Designing a minibinder against a Luteipulveratus nucleotidyltransferase family protein

The surface this binder covers is a helix and a neighboring strand on a nucleotidyltransferase family protein from Luteipulveratus sp. YIM 133132. The helix begins with greasy side chains and turns acidic toward its far end, while the strand sets an aspartate among valines.

The target sequence, possibly one domain of the protein: MRPSIALRRHRAEAERVAARHRAVEMRVFGSVAWGEDRPGSDLDLLASFAPDASLFDQVELAQELEDLLGVRVDVVSAAAQGPAPTSSAPPPSRGDRRPC

The starting binder, 92 residues long: PKLSKKNKRRLLKLFRVIRKEIEEAAKKSGLYKEIFKNPKKVKIKYNSFGIEGEFSYEEILDKYLKEFAKRYGVSEEYIKEYKKEFLRRIKQ

Predicted complex (target, then binder):
Amino acid sequence: MRPSIALRRHRAEAERVAARHRAVEMRVFGSVAWGEDRPGSDLDLLASFAPDASLFDQVELAQELEDLLGVRVDVVSAAAQGPAPTSSAPPPSRGDRRPC
Amino acid sequence: PKLSKKNKRRLLKLFRVIRKEIEEAAKKSGLYKEIFKNPKKVKIKYNSFGIEGEFSYEEILDKYLKEFAKRYGVSEEYIKEYKKEFLRRIKQ
Repeated sequence: MRPSIALRRHRAEAERVAARHRAVEMRVFGSVAWGEDRPGSDLDLLASFAPDASLFDQVELAQELEDLLGVRVDVVSAAAQGPAPTSSAPPPSRGDRRPC
Repeated sequence: PKLSKKNKRRLLKLFRVIRKEIEEAAKKSGLYKEIFKNPKKVKIKYNSFGIEGEFSYEEILDKYLKEFAKRYGVSEEYIKEYKKEFLRRIKQ
């Protein structure tokens, strides 16, 4: 089954799984975002996690979505990737001088 | 004598996530190849999931594996073999 179809069929439950693991926003990227996914493609997700989330929320989110959707799921944290490509987000008021 | 099937899956996903986290941090520091060649000694600036400081690959891995053991009630002894294999693979 194509990952895009699996996600559409299970969207409400996928959103509940994400909320249980403190994902406050998720976006598709890769082949699904381009509409080029095929049976056997990965579902690639960029997730923003709440500040109190741990790495284990990311691990469990990916695992539970794979179990729900029956497709390979890869979850990347937005904090680990840095700004999105061509990001227009304003700079944080903290600046470069502060640890993050 | 081995990790449960569920905990083995969790551990393998943890390794993949840690690798991606460290790859991105190492790229920002300009130390991508060096940290994989010397995961015990080359240190990078790392700031993720409440861990902040300068750490080697192995130190970051140990921090997460200790928490894994505590969170899922698993003996660190059973994790040791998987850690050894994982560290060997990153050198290639």

The binder lays its first helix across the target's Leu55, Val59, Ala62 and Gln63, and its third helix gathers around the target's Phe56. Every structure and outcome here is computed, and none has been measured. Each variant is built on, and compared with, the best design so far, called the parent.

1. K13P/R71Y comes out behind in the prediction. In the parent, the binder's Lys13 lies against the target's Ala62 and Gln63 and forms a salt bridge with Glu66, while the binder's Arg71 rests on the target's Phe56. The variant cannot be placed on the target with confidence. Proline may disrupt the first helix, but the two replacements are not tested apart.

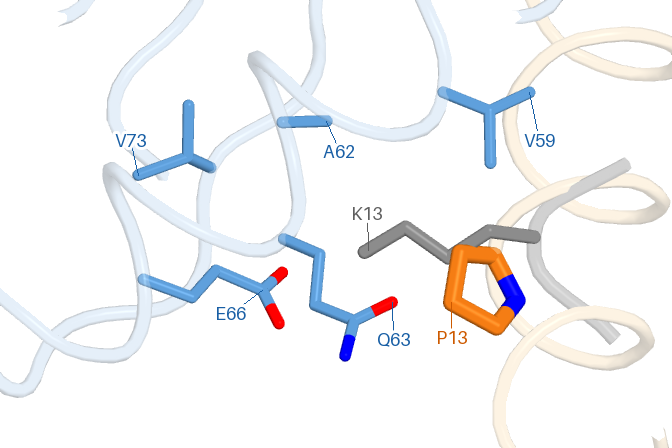
K13P near the target's Ala62, Gln63 and Glu66, with the old side chain in gray, the new one in orange and target residues in blue. Dashes in these pictures mark polar contacts in a single prediction; some don't hold up in repeat predictions, and the text doesn't count them.

2. Y64D leaves predicted affinity about where it was. Aspartate at this third-helix position still touches the target's Leu55, as tyrosine did, so the aromatic ring seems dispensable. Small gains and losses of contact along the binder's first helix bring no net benefit, and the parent stays.

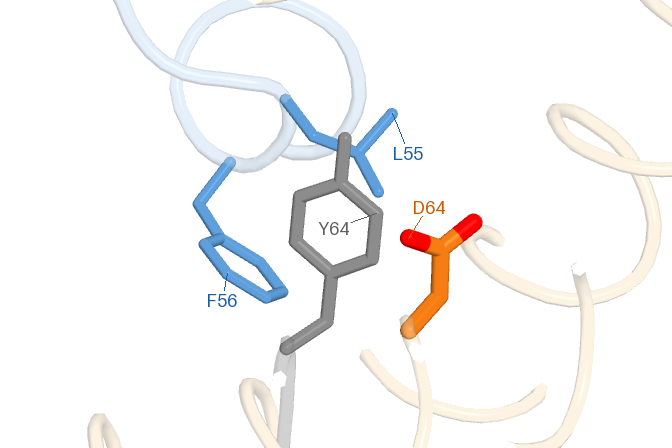
Y64D beside the target's Leu55 and Phe56.

3. With Y72T, the prediction is essentially unchanged. The binder's Tyr72 leans on the target's Phe56 and hydrogen-bonds to Glu60, whereas the shorter threonine makes no lasting contact. New hydrogen bonds from the binder's Glu21 to the target's Gln58 and the backbone of Ser77 may offset the loss. Tyrosine is retained.

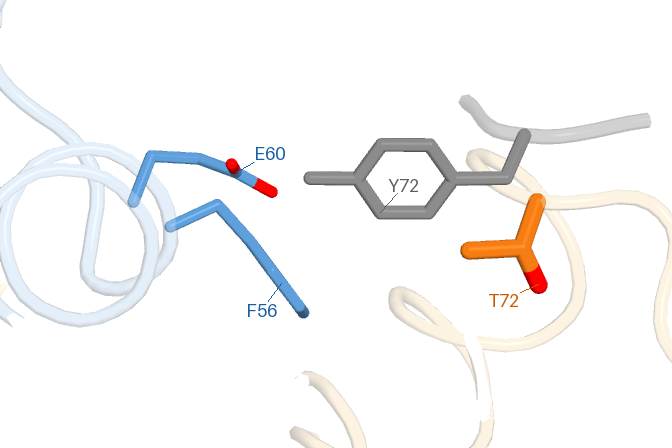
Y72T with the target's Phe56 and Glu60.

4. K13Q is computed to be roughly neutral. Glutamine stays against the target's Ala62 and trades lysine's salt bridge to Glu66 for a hydrogen bond. A positive charge therefore does not appear essential at binder position 13, though removing it earns nothing and the parent stands.

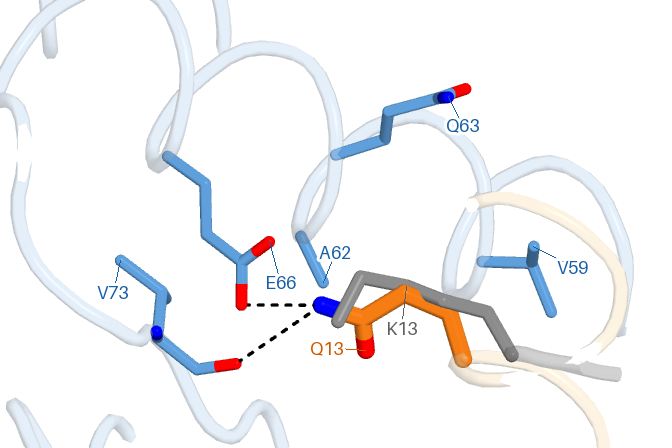
K13Q near the target's Ala62, Gln63 and Glu66.

5. E24L/E52L finishes level with the parent in the prediction. On the binder's first helix, Glu24 touches the target's Ala80 and Gln81, and leucine settles against Val76 instead. Binder position 52, on a strand, has no steady hold on the target with either side chain. The new hydrophobic contact yields no evident advantage, and neither leucine is kept.

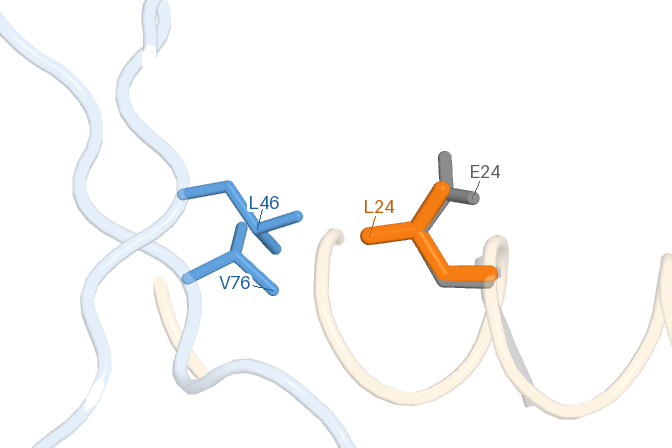
E24L near the target's Leu46 and Val76, with the old binder laid onto the new pose.

6. Predicted affinity falls with R10N/V17P. The parent's Arg10 only grazes the target's Val59, but its Val17 nestles among Leu55, Gln58 and Val59. The model finds no reliable placement for the variant. Proline lacks the backbone NH that a helix needs for hydrogen bonding, which makes it the likelier culprit, although the asparagine could contribute.

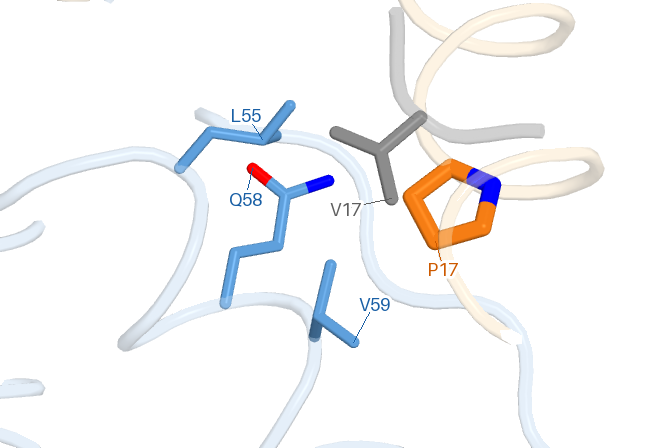
V17P facing the target's Leu55, Gln58 and Val59.

7. E21F/R71E is computed to be unfavorable. The binder's Glu21 merely brushes the target's Leu55, Gln58, Ser77 and Ala80, and its Arg71 lies on Phe56. With the variant's position uncertain, there are no new contacts to interpret. Phenylalanine might crowd the interface, or glutamate might be unwelcome near an acidic target helix.

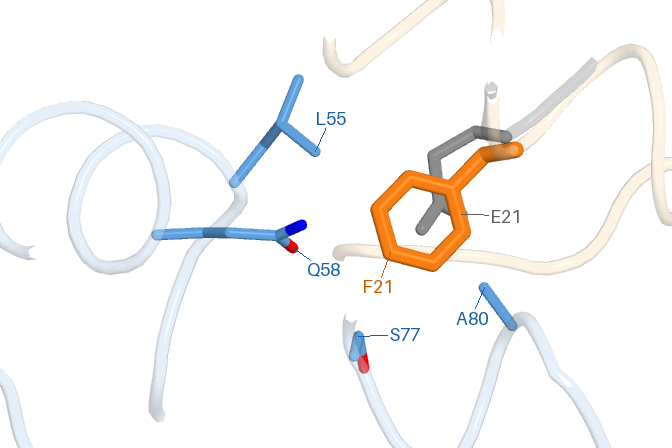
E21F near the target's Leu55, Gln58, Ser77 and Ala80, with the variant laid onto the earlier design's pose.

8. L14I makes little difference to the prediction. Like leucine, isoleucine at this first-helix position meets the target's Leu55, Phe56 and Val59. That greasy patch apparently accepts either branching pattern in a side chain of this size, and the parent keeps leucine.

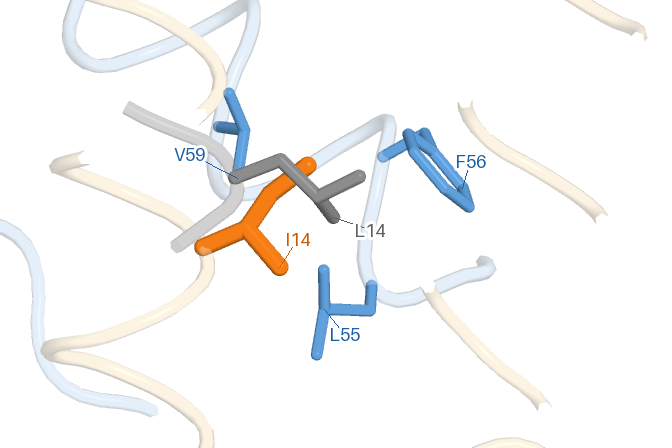
L14I against the target's Leu55, Phe56 and Val59.

9. V17F/E67F lands behind the parent in the prediction. The binder's Val17 sits against the target's Leu55, Gln58 and Val59, and its Glu67 against Phe56. With rings at both positions, no dependable model of the complex emerges. Phenylalanine may be too large for the space valine fills, but its effect cannot be separated from that of the third-helix replacement.

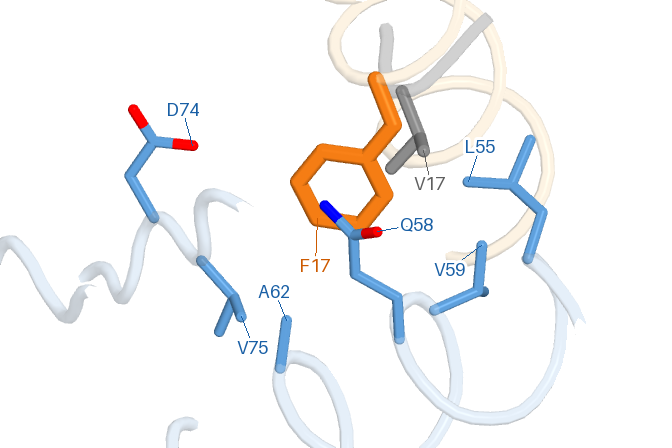
V17F among the target's Leu55, Gln58, Val59 and Ala62.

10. Predicted affinity rises with K13Y. Lysine reached along the target helix to Glu66. Tyrosine instead lays its ring on the target's Val59 and Ala62 and hydrogen-bonds to the strand, at Asp74 and the backbone of Val75. A nonpolar ring with a polar tip seems well suited to spanning helix and strand, which the neutral glutamine replacement did not do. This variant becomes the parent.

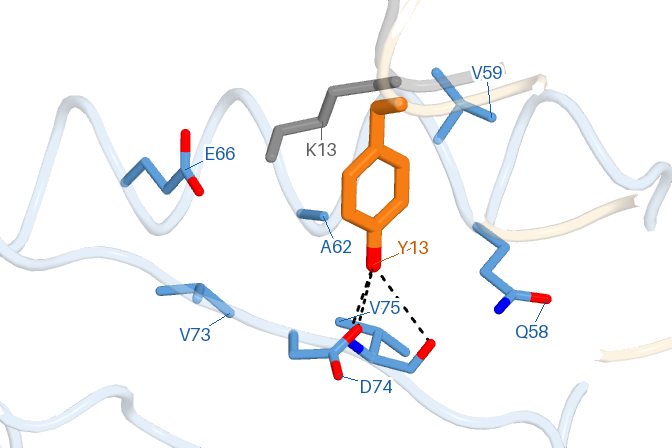
K13Y with the target's Val59, Ala62, Glu66, Asp74 and Val75.

11. R9Q is computed to be unfavorable. In the new parent, Arg9 on the first helix rests on the target's Gln63 and forms salt bridges with Glu66 and Asp67. Glutamine offers only a hydrogen bond to Gln63. Since this is the sole replacement, lost charge pairing at the acidic end of the target helix is a likely explanation, and arginine stays.

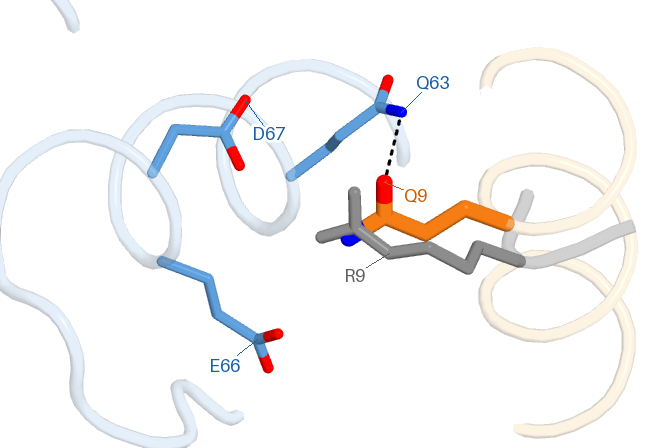
R9Q beside the target's Gln63, Glu66 and Asp67.

12. E21N neither helps nor hurts appreciably in the prediction. The binder's Glu21 has no persistent target contact in this parent, and asparagine just skims the target's Leu55 and Ala80. With so little at stake for either polar side chain, the flat result is unsurprising, and the parent is unchanged.

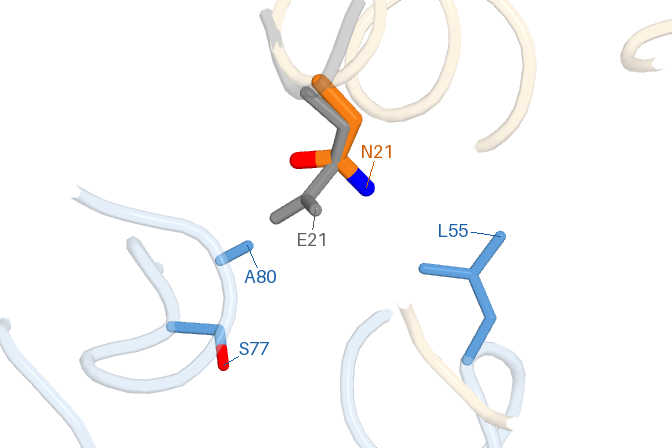
E21N near the target's Leu55, Ser77 and Ala80.

13. For R9K/R71Y, predicted affinity falls. Lysine at binder position 9 keeps the salt bridge to the target's Asp67 but loses arginine's hold on Glu66 and Gln63. Tyrosine at position 71 touches the target's Phe56 as arginine did. The binder's Tyr13 also shifts toward the target's Gln63 and Glu66, giving up Val59 and the Val75 backbone. Arginine's broad charged tip may bridge the acidic pair better than lysine's, though either replacement could cause the decline.

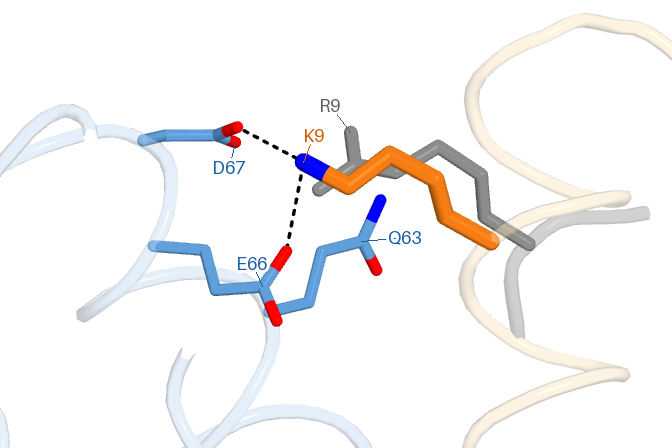
R9K beside the target's Gln63, Glu66 and Asp67.

14. K20R comes out ahead in the prediction. Lysine at this first-helix position already forms a salt bridge with the target's Asp74. Arginine preserves it and also lies against Val76, so its longer, flatter end probably helps by covering more of the strand. Arg20 joins Tyr13 in the parent.

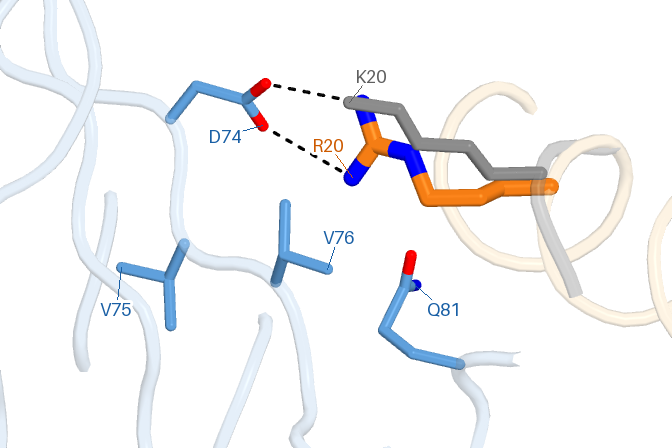
K20R alongside the target's Asp74, Val75 and Val76.

15. R16K/E24P is computed to be favorable. Binder position 16 pairs with the target's Asp74 as either arginine or lysine. At position 24, glutamate only brushed the target's Ala80, Gln81 and Gly82, and proline lightly touches Ala80. Nearby, the binder's Glu21 gains contact with the target's Leu55 while its Leu14 loses it. These shifts do not clearly explain the gain, and both replacements go forward without individual credit.

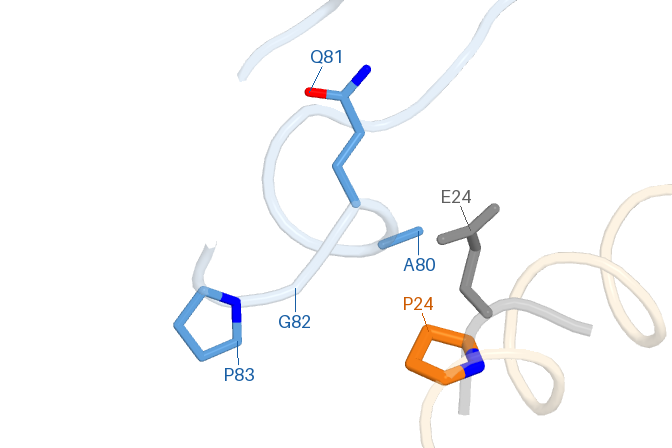
E24P near the target's Ala80, Gln81, Gly82 and Pro83.

16. Y13S/R71I trails the parent in the prediction. Serine at binder position 13 still touches the target's Val59, but tyrosine's contact with Ala62 and its hydrogen bonds to Asp74 and Val75 are gone. Isoleucine at position 71 remains on the target's Phe56. The binder's Lys6 and Arg10 swap hydrogen bonds to the target's Gln63 for salt bridges to Asp67 and Glu60, respectively. Losing the link to the strand is a plausible cause, given the earlier gain from tyrosine alone, but isoleucine may share the blame.

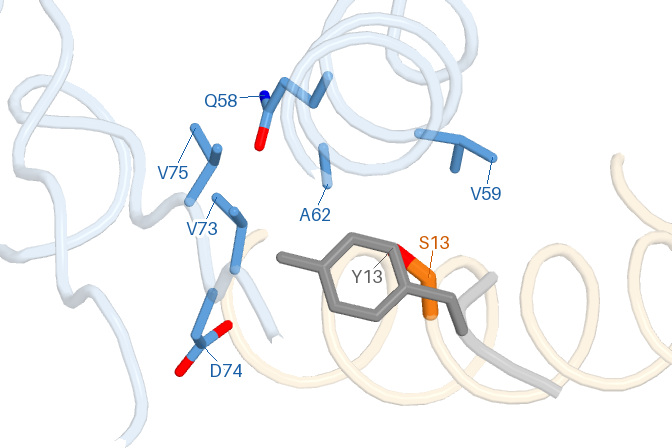
Y13S with the target's Val59, Ala62, Asp74 and Val75.

17. With F49G/G50K, predicted affinity rises. The binder's Phe49, in a loop, rests on the target's Ser54 and Leu55, while neither the new glycine nor either residue at position 50 holds a steady target contact. The contacts do not account for the improvement, though moving the flexible glycine might let the loop settle better. Both replacements are kept.

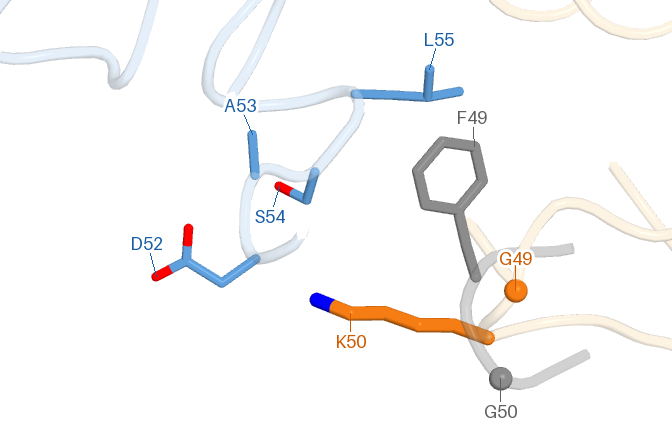
F49G/G50K near the target's Asp52, Ala53, Ser54 and Leu55.

This last variant is the best overall. It carries K13Y/R16K/K20R/E24P/F49G/G50K, comes out far ahead of the starting binder in the prediction, and has a confidently modelled interface.

The final sequence: PKLSKKNKRRLLYLFKVIRREIEPAAKKSGLYKEIFKNPKKVKIKYNSGKIEGEFSYEEILDKYLKEFAKRYGVSEEYIKEYKKEFLRRIKQ

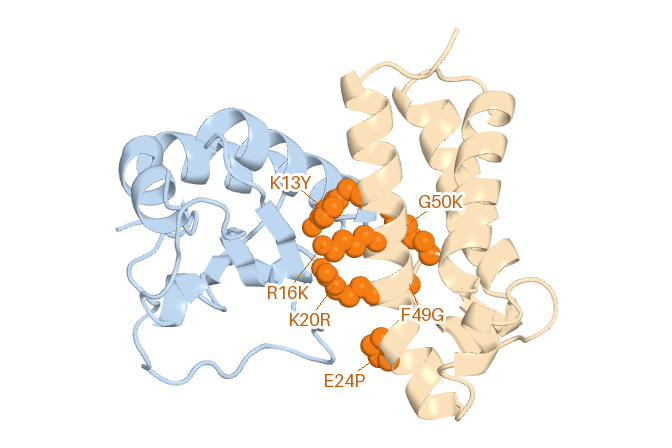
The whole final complex, with the target in pale blue, the binder in pale orange and side chains that differ from the start as orange spheres.

For this target, the predictions favor a first helix that engages both the target's helix and its strand. The clearest preferences are tyrosine at binder position 13, to cover the target's Val59 and Ala62 while hydrogen-bonding to Asp74 and Val75; arginine at position 9, facing the target's Glu66 and Asp67; and arginine at position 20, reaching its Asp74 and Val76. Position 16 supplies another positive charge beside that aspartate.

Aliphatic side chains at binder positions 14 and 17 cover the greasy patch around the target's Leu55, Phe56 and Val59, with leucine or isoleucine serving at 14. The third helix surrounds the target's Phe56, yet its tyrosines at 64 and 72 can each be replaced at little predicted cost, and the binder's loop seems not to need a ring at 49.

The predictions argue against removing the charge at position 9. On the less certain evidence of paired replacements, they also discourage lysine at 9, serine at 13, proline at 13 or 17, and phenylalanine at 17 or 21. Every variant that replaces the binder's Arg71 is computed to be unfavorable, but none changes it alone, so keeping it is a precaution.